Engineer: What is the target, and where does the binder sit?

Analyst: It is a thermonuclease family protein from Brachyspira, possibly just one domain. The binder, a nanobody, covers a helical surface rich in aromatic side chains, bordered by a loop and several acidic residues.

Engineer: The target sequence is: MDGDTISYNNNLYRFIGIDAPELEQVYGKEARDYVSNLIKNSDKVSMLVSSYDIFDRILCHVLIDDVPLAYYMIEEKLAKETVLKYGDNGFSEIASNIVYLSKFQGRRKFTDPARYRRENR

The starting nanobody is: QVQLVESGGGLVQAGGSLRLSCAASGITLSKHIMGWYRQAPGKERELVAGIGLSSSNTYYADSVKGRFTISRDNAKNTVYLQMNSLKPEDTAVYYCAAMRNYGSGFAYWGQGTQVTVSS

Computed backbone of the complex, before any changes:
Amino acid sequence: MDGDTISYNNNLYRFIGIDAPELEQVYGKEARDYVSNLIKNSDKVSMLVSSYDIFDRILCHVLIDDVPLAYYMIEEKLAKETVLKYGDNGFSEIASNIVYLSKFQGRRKFTDPARYRRENR
Amino acid sequence: QVQLVESGGGLVQAGGSLRLSCAASGITLSKHIMGWYRQAPGKERELVAGIGLSSSNTYYADSVKGRFTISRDNAKNTVYLQMNSLKPEDTAVYYCAAMRNYGSGFAYWGQGTQVTVSS
Repeated sequence: MDGDTISYNNNLYRFIGIDAPELEQVYGKEARDYVSNLIKNSDKVSMLVSSYDIFDRILCHVLIDDVPLAYYMIEEKLAKETVLKYGDNGFSEIASNIVYLSKFQGRRKFTDPARYRRENR
Repeated sequence: QVQLVESGGGLVQAGGSLRLSCAASGITLSKHIMGWYRQAPGKERELVAGIGLSSSNTYYADSVKGRFTISRDNAKNTVYLQMNSLKPEDTAVYYCAAMRNYGSGFAYWGQGTQVTVSS
């Protein structure tokens, strides 16, 4: 999958609060590989499910040993926060922390994944 | 049971230095975003410094940049605030906070330590 989705048991899961570069974008494969390594190296992976999106993906937070995966992705600059535009999806503390961490300096440059998708249709 | 215990506060002359410590039990600090907050009499509690899951991911309020340094020692489950070039305006109760990863509430809080800077 890519840096903000996973496939499990015939379901697609989309990580809420962040938007990772598409697989073909700069840092896209790095973002995917970082997510895979977090899961591989964890003792416990769990999910906090919110809802479905228009593509029937399950909107969720993933917890890596009780730490939201989104925190790692924002800290590593491998995703952009989306909370300010789309809201907290029912998880206000995680959303606030995503926004808080996103205010620490950004170092990586990649086109907004939503814009990239529009420009490369 | 989660406990955060601050120490290292006290009375110091302007221009002096203090190092605050925040020792935790019942929680693994390396899994939490941490912060130091302060509250002066009659004022709201304000964020002074933050540290992410990585020790290199730090934030400082403009009023303390260049003077204060936040750090963590994961082996000791402790977070520090090194405060240099202290000013009377830094006088406050300083609180350590561990941000919750999920659930309700903002953070786990310590009971605070008083810092008083005399001119």

Analyst: Numbering runs sequentially along each chain. All structures and binding outcomes here are predictions, with no measured affinities behind them. Each design modifies the parent, meaning the best design so far.

Engineer: Take G52Y with T58Q, in the binder's CDR2. G52 grazes target E75, L101 and F104, and T58 grazes F104. Is this an improvement over the parent?

Analyst: No, it is a large predicted step backward, with no reliable binding pose. A tyrosine may not fit where glycine lies so near the target, though T58Q could contribute.

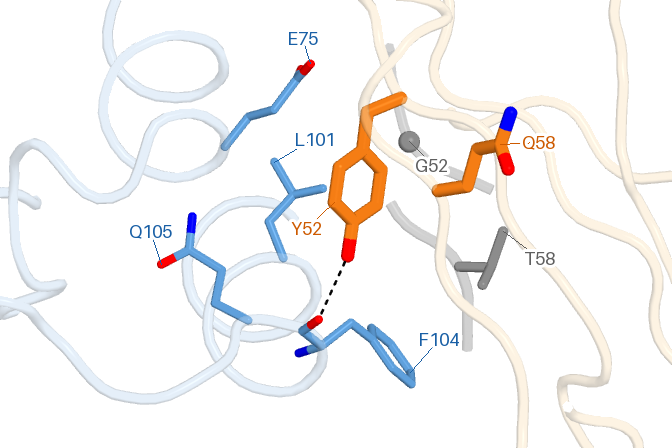
G52Y and T58Q near target E75, L101 and F104, with old side chains gray, new ones orange and target residues blue. Throughout, dashed lines are the polar contacts of just the one model drawn; the discussion ignores those that don't recur across predictions.

Engineer: Binder N57 hydrogen-bonds to target E75 and rests against F104, while G105 in CDR3 makes a backbone hydrogen bond to target E93. True or false: N57H with G105T weakens binding.

Analyst: True, predicted binding is weaker. H57 still touches E75, but both hydrogen bonds go, as does the bond from binder K31 to the target's D65 backbone. Either replacement could be responsible.

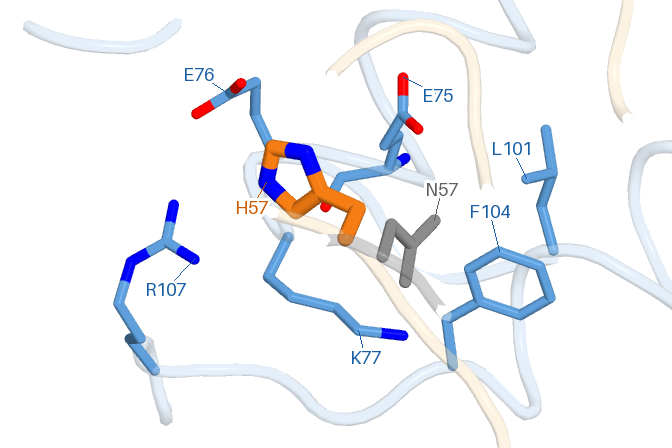
N57H near target E75, L101 and F104.

Engineer: What is the net effect of G52R with T58Y, at those lightly touching CDR2 positions?

Analyst: A large predicted loss, with no dependable pose. Arginine could in principle pair with target E75, so crowding may outweigh charge here, although position 58 changes too.

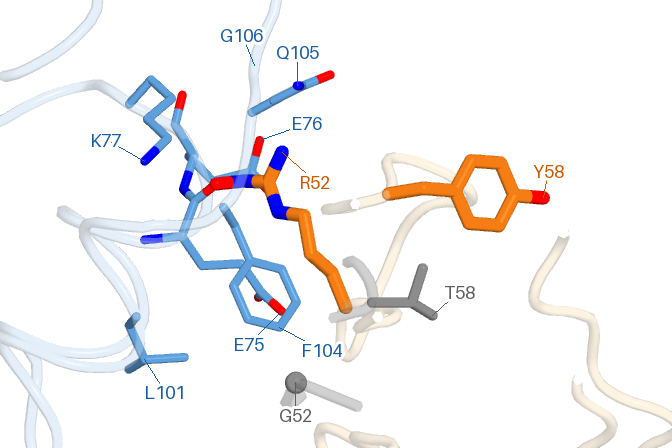
G52R and T58Y near target E75, F104 and Q105.

Engineer: Binder F106 in CDR3 has no persistent target contact. How would you characterise F106Y?

Analyst: Neutral: predicted binding is about the same, and the parent stays. Y106 reaches target S96, while binder N101 trades a hydrogen bond with D66 for one with Y71. The added hydroxyl seems tolerated at this edge.

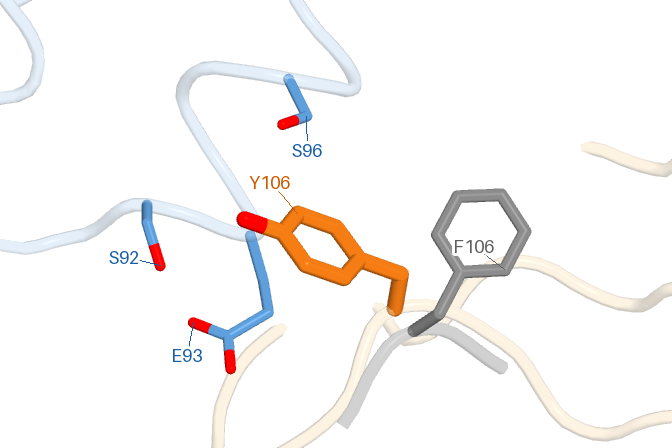
F106Y beside target S92, E93 and S96.

Engineer: Binder I51 brushes target Y100, L53 lies against Y71, Y72 and E75, N57 bonds to E75, and Y59 rests on F104. Which way does affinity move with I51Y, L53K, N57L and Y59F?

Analyst: Sharply downward in the prediction, with no trustworthy pose. Putting a charge against the tyrosines and removing a hydrogen-bonding group near E75 are plausible costs, but the replacements cannot be separated.

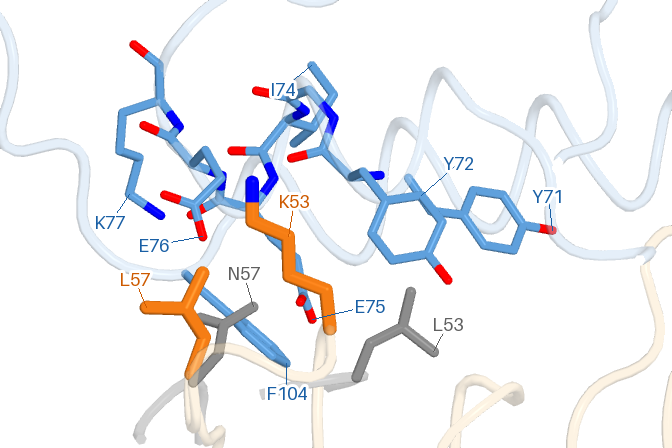
L53K and N57L laid onto the parent's pose, near target Y71, Y72, E75 and F104.

Engineer: Binder I33 in CDR1 nestles among target Y71, N97, Y100 and L101, and binder Y102 touches L63 and D66. Is I33T with Y102G likely to strengthen binding?

Analyst: No, it is predicted to weaken it. T33 keeps only Y100 and L101, and G102 has no lasting contact. New contacts form elsewhere in CDR3, but apparently do not make up for the lost nonpolar surface.

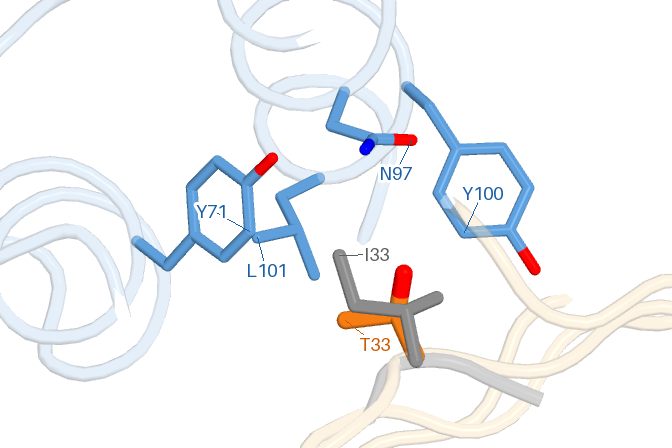
I33T among target Y71, N97, Y100 and L101.

Engineer: Consider I51L, N57S, T58L and F106Y. Binder I51 and T58 only skim target Y100 and F104 respectively, N57 bonds to E75, and F106 has no stable partner. Is this an improvement?

Analyst: Yes, a predicted improvement, and it becomes the parent. L58 forms a backbone-to-backbone hydrogen bond with target Q105, and S57 stays against E75. The backbones of binder M34 and N101 bond to Y100 and Y71, though K31 loses its contacts and N101 its bond to D66. The binder may seat better overall. F106Y alone is neutral, and none of the others can be credited individually.

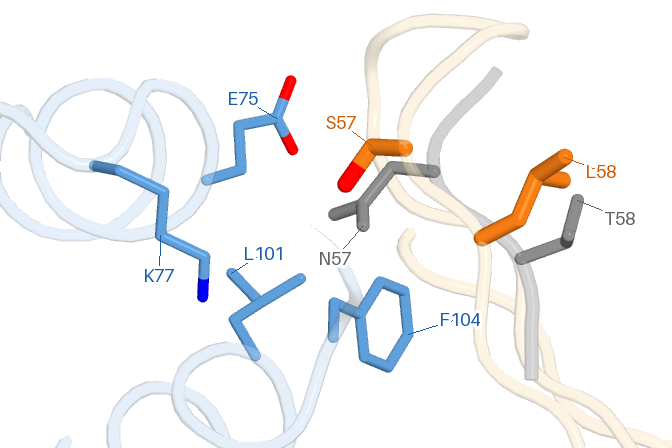
N57S and T58L near target E75, L101 and F104.

Engineer: The backbone of binder G105 bonds to target E93. True or false: G105N makes a weaker binder.

Analyst: True, it is expected to bind more weakly. N105 loses the bond and only brushes E93. Threonine loses it too, suggesting that glycine permits a backbone shape or close approach that these side chains hinder.

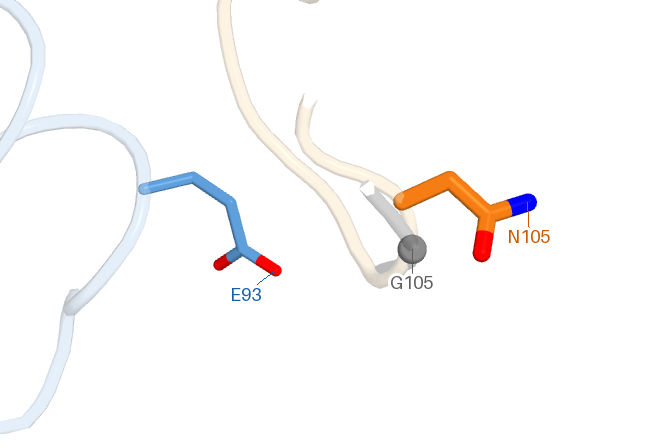
G105N beside target E93.

Engineer: Binder I33 sits by target Y71 and Y100, G52 and S57 lie by E75, and Y102 now contacts L48, L63 and I94 and bonds to D66. What is the net effect of I33S, G52E, S57G and Y102N?

Analyst: A large predicted loss, leaving no credible pose. Hydrophobic contacts are stripped from positions 33 and 102, and an acid is placed near E75. Any of these could matter.

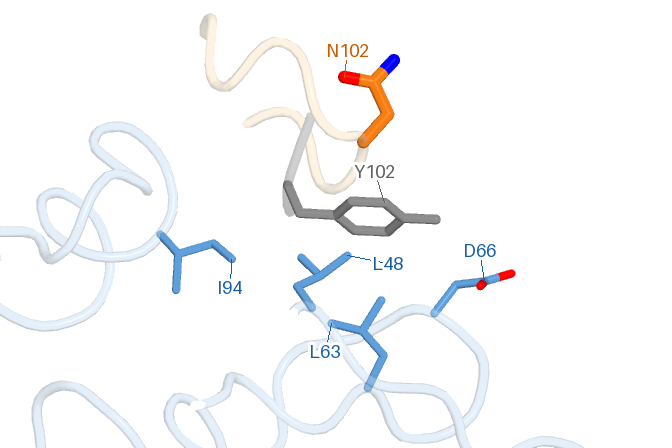
Y102N laid onto the parent's pose, near target L48, L63, D66 and I94.

Engineer: Binder L51 makes only glancing contact with target Y100 and F104. How would you characterise L51E?

Analyst: Strongly unfavourable: predicted binding suffers greatly. E51 only skims F104, and the bond from binder G105 to E93 disappears. Such small contact changes hardly explain the drop. Position 51 usually faces the nanobody's core, where a charge could unsettle CDR2.

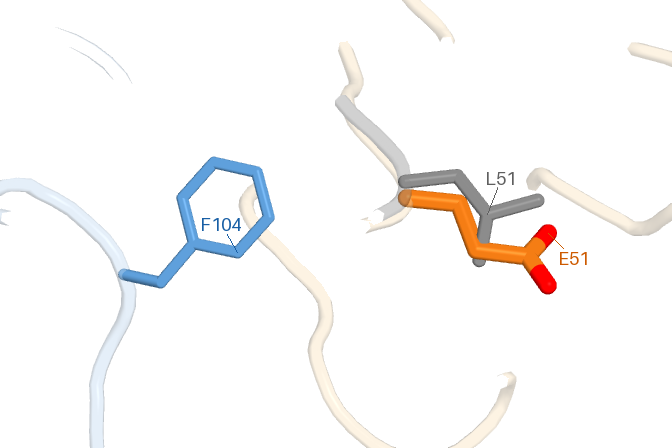
L51E near target F104.

Engineer: Which way does affinity move with L51T, replacing that same lightly touching leucine?

Analyst: Downward in the prediction, though less than with glutamate. T51 also loses the touch on target Y100, while binder K31 and Y106 gain contacts. A smaller, polar residue probably supports the loop less well.

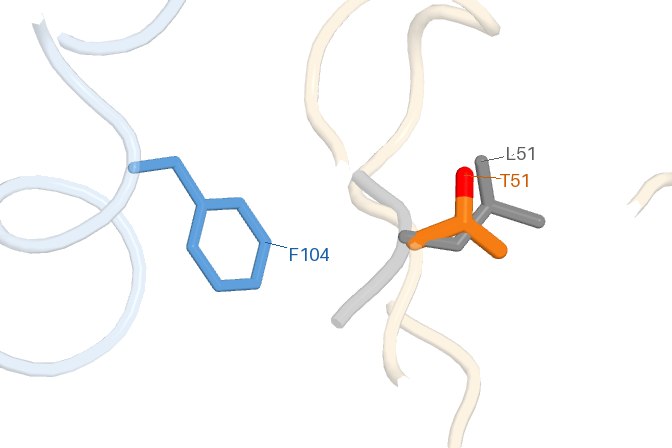
L51T near target F104.

Engineer: In CDR3, M99 leans on target Y100, and R100 bonds through its backbone to target N97. Is M99K with R100K likely to strengthen binding?

Analyst: Yes, the prediction is stronger, and this becomes the parent. K99 lies along both N97 and Y100, while K100 keeps the backbone bond, which needs no particular side chain. Lysine's long aliphatic stem may suit that surface, but neither replacement is isolated.

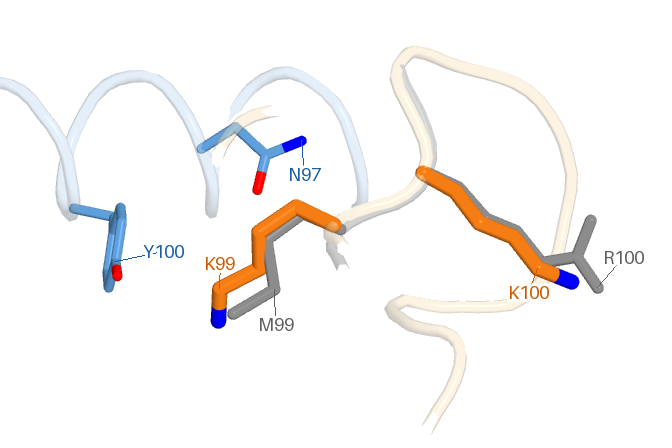
M99K and R100K beside target N97 and Y100.

Engineer: Binder L53 rests against target Y71 and Y72, with a backbone bond to E75. Is L53I an improvement?

Analyst: No, it is predicted to be on par, so leucine stays. I53 keeps those contacts and adds V67, while binder M34 loses its bond to Y100. Either branched hydrophobic residue seems to suit this patch.

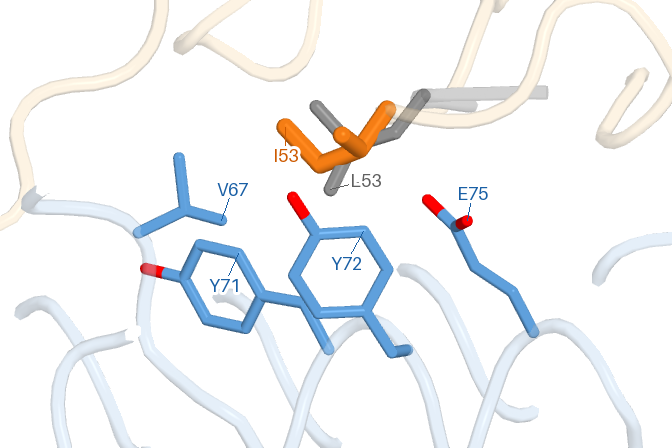
L53I among target V67, Y71, Y72 and E75.

Engineer: Binder I33 still contacts target Y71, N97, Y100 and L101. True or false: I33P weakens binding.

Analyst: False, predicted binding is stronger, and this becomes the parent. P33 keeps all those neighbours. Binder K31 regains target V67 and the D65 backbone bond, and forms a salt bridge with D66. The L58 bond to Q105, the N101 backbone bond to Y71 and the Y102 contact with D66 are lost. Proline probably steadies CDR1 while offering a nonpolar ring to the aromatic side chains, unlike threonine or serine.

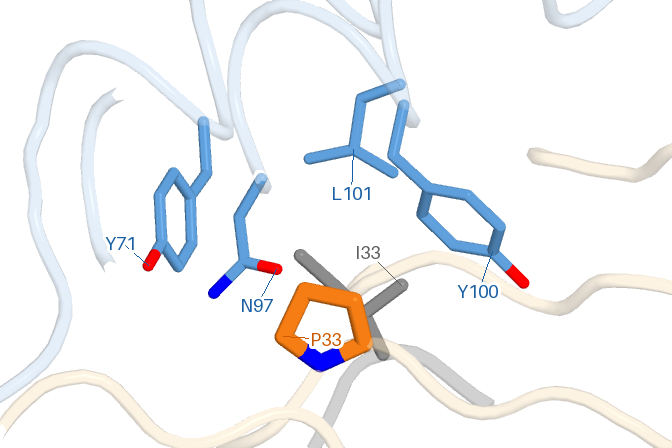
I33P among target Y71, N97, Y100 and L101.

Engineer: Binder G103 in CDR3 just grazes target E93. What is the net effect of G103M?

Analyst: A large predicted loss, with no convincing pose. Methionine may find no room, or the loop may need a turn that glycine makes easily. Sparse contact does not guarantee spare space.

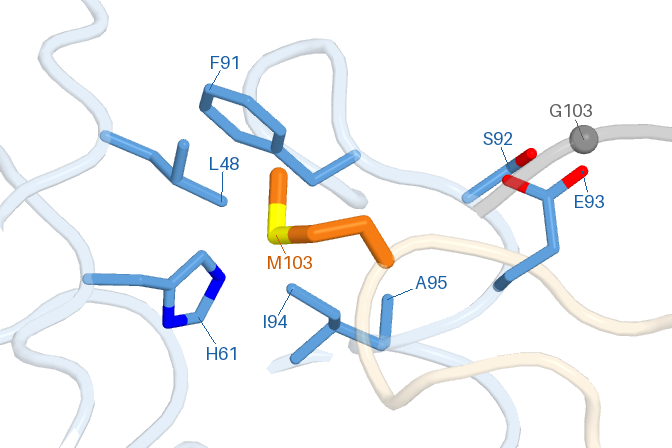
G103M laid onto the parent's pose, near target L48, E93 and I94.

Engineer: Binder L51 skims target Y100 and F104, and N101 touches P68 and Y71, hydrogen-bonding to the latter. How would you characterise L51I with N101Y?

Analyst: Unfavourable: predicted binding suffers. I51 makes the same light contacts, but Y101 loses the hydrogen bond. The K31 salt bridge and the P33 contact with N97 also go. The bulkier ring may displace its neighbours, though L51I could share the cost.

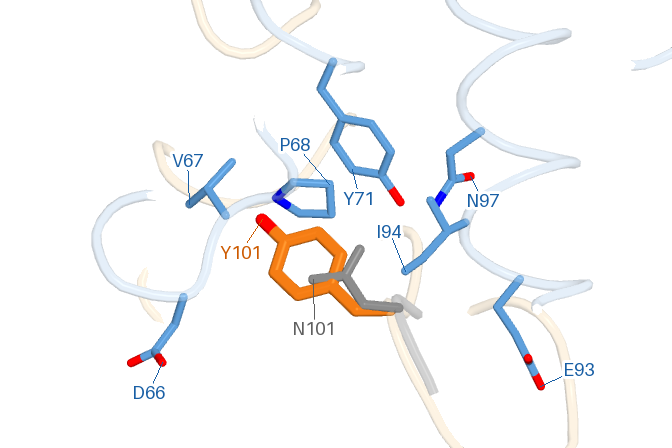
N101Y near target D66, P68, Y71 and N97.

Engineer: Which design is best overall?

Analyst: The one carrying I33P, I51L, N57S, T58L, M99K, R100K and F106Y. It has a confidently modelled interface and far better predicted binding than the start.

Its sequence is: QVQLVESGGGLVQAGGSLRLSCAASGITLSKHPMGWYRQAPGKERELVAGLGLSSSSLYYADSVKGRFTISRDNAKNTVYLQMNSLKPEDTAVYYCAAKKNYGSGYAYWGQGTQVTVSS

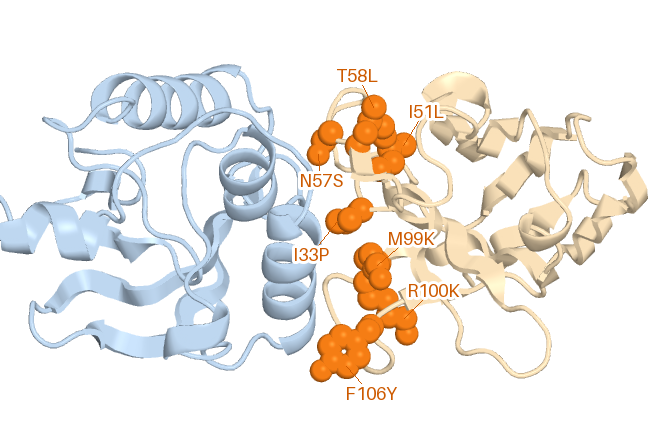
The final complex, with the target pale blue, the binder pale orange and side chains that differ from the start as orange spheres.

Engineer: What does this target want from a binder?

Analyst: The predictions favor nonpolar cover for its aromatic surface: binder P33 among Y71, Y100 and L101, leucine or isoleucine at 53 against Y71 and Y72, L47 on Y100, and Y59 on F104. In CDR3, the best design lays K99 along N97 and Y100, Y102 against L48, and Y106 by S92, E93 and S96.

Polar contacts surround that core. Binder K31 pairs with target D66, S57 and the backbones of 53 and 54 bond to E75, N101 bonds to Y71, and the K100 backbone bonds to N97.

The predictions also favor an aliphatic residue at binder position 51 and glycine at 103 and 105. Glycine at 52 looks prudent too, although it is only ever replaced alongside other residues. Avoid charge or polarity at 51 and side chains at those glycines and, less certainly, small polar residues at 33, a bulky ring at 101, or losing the ring at 102.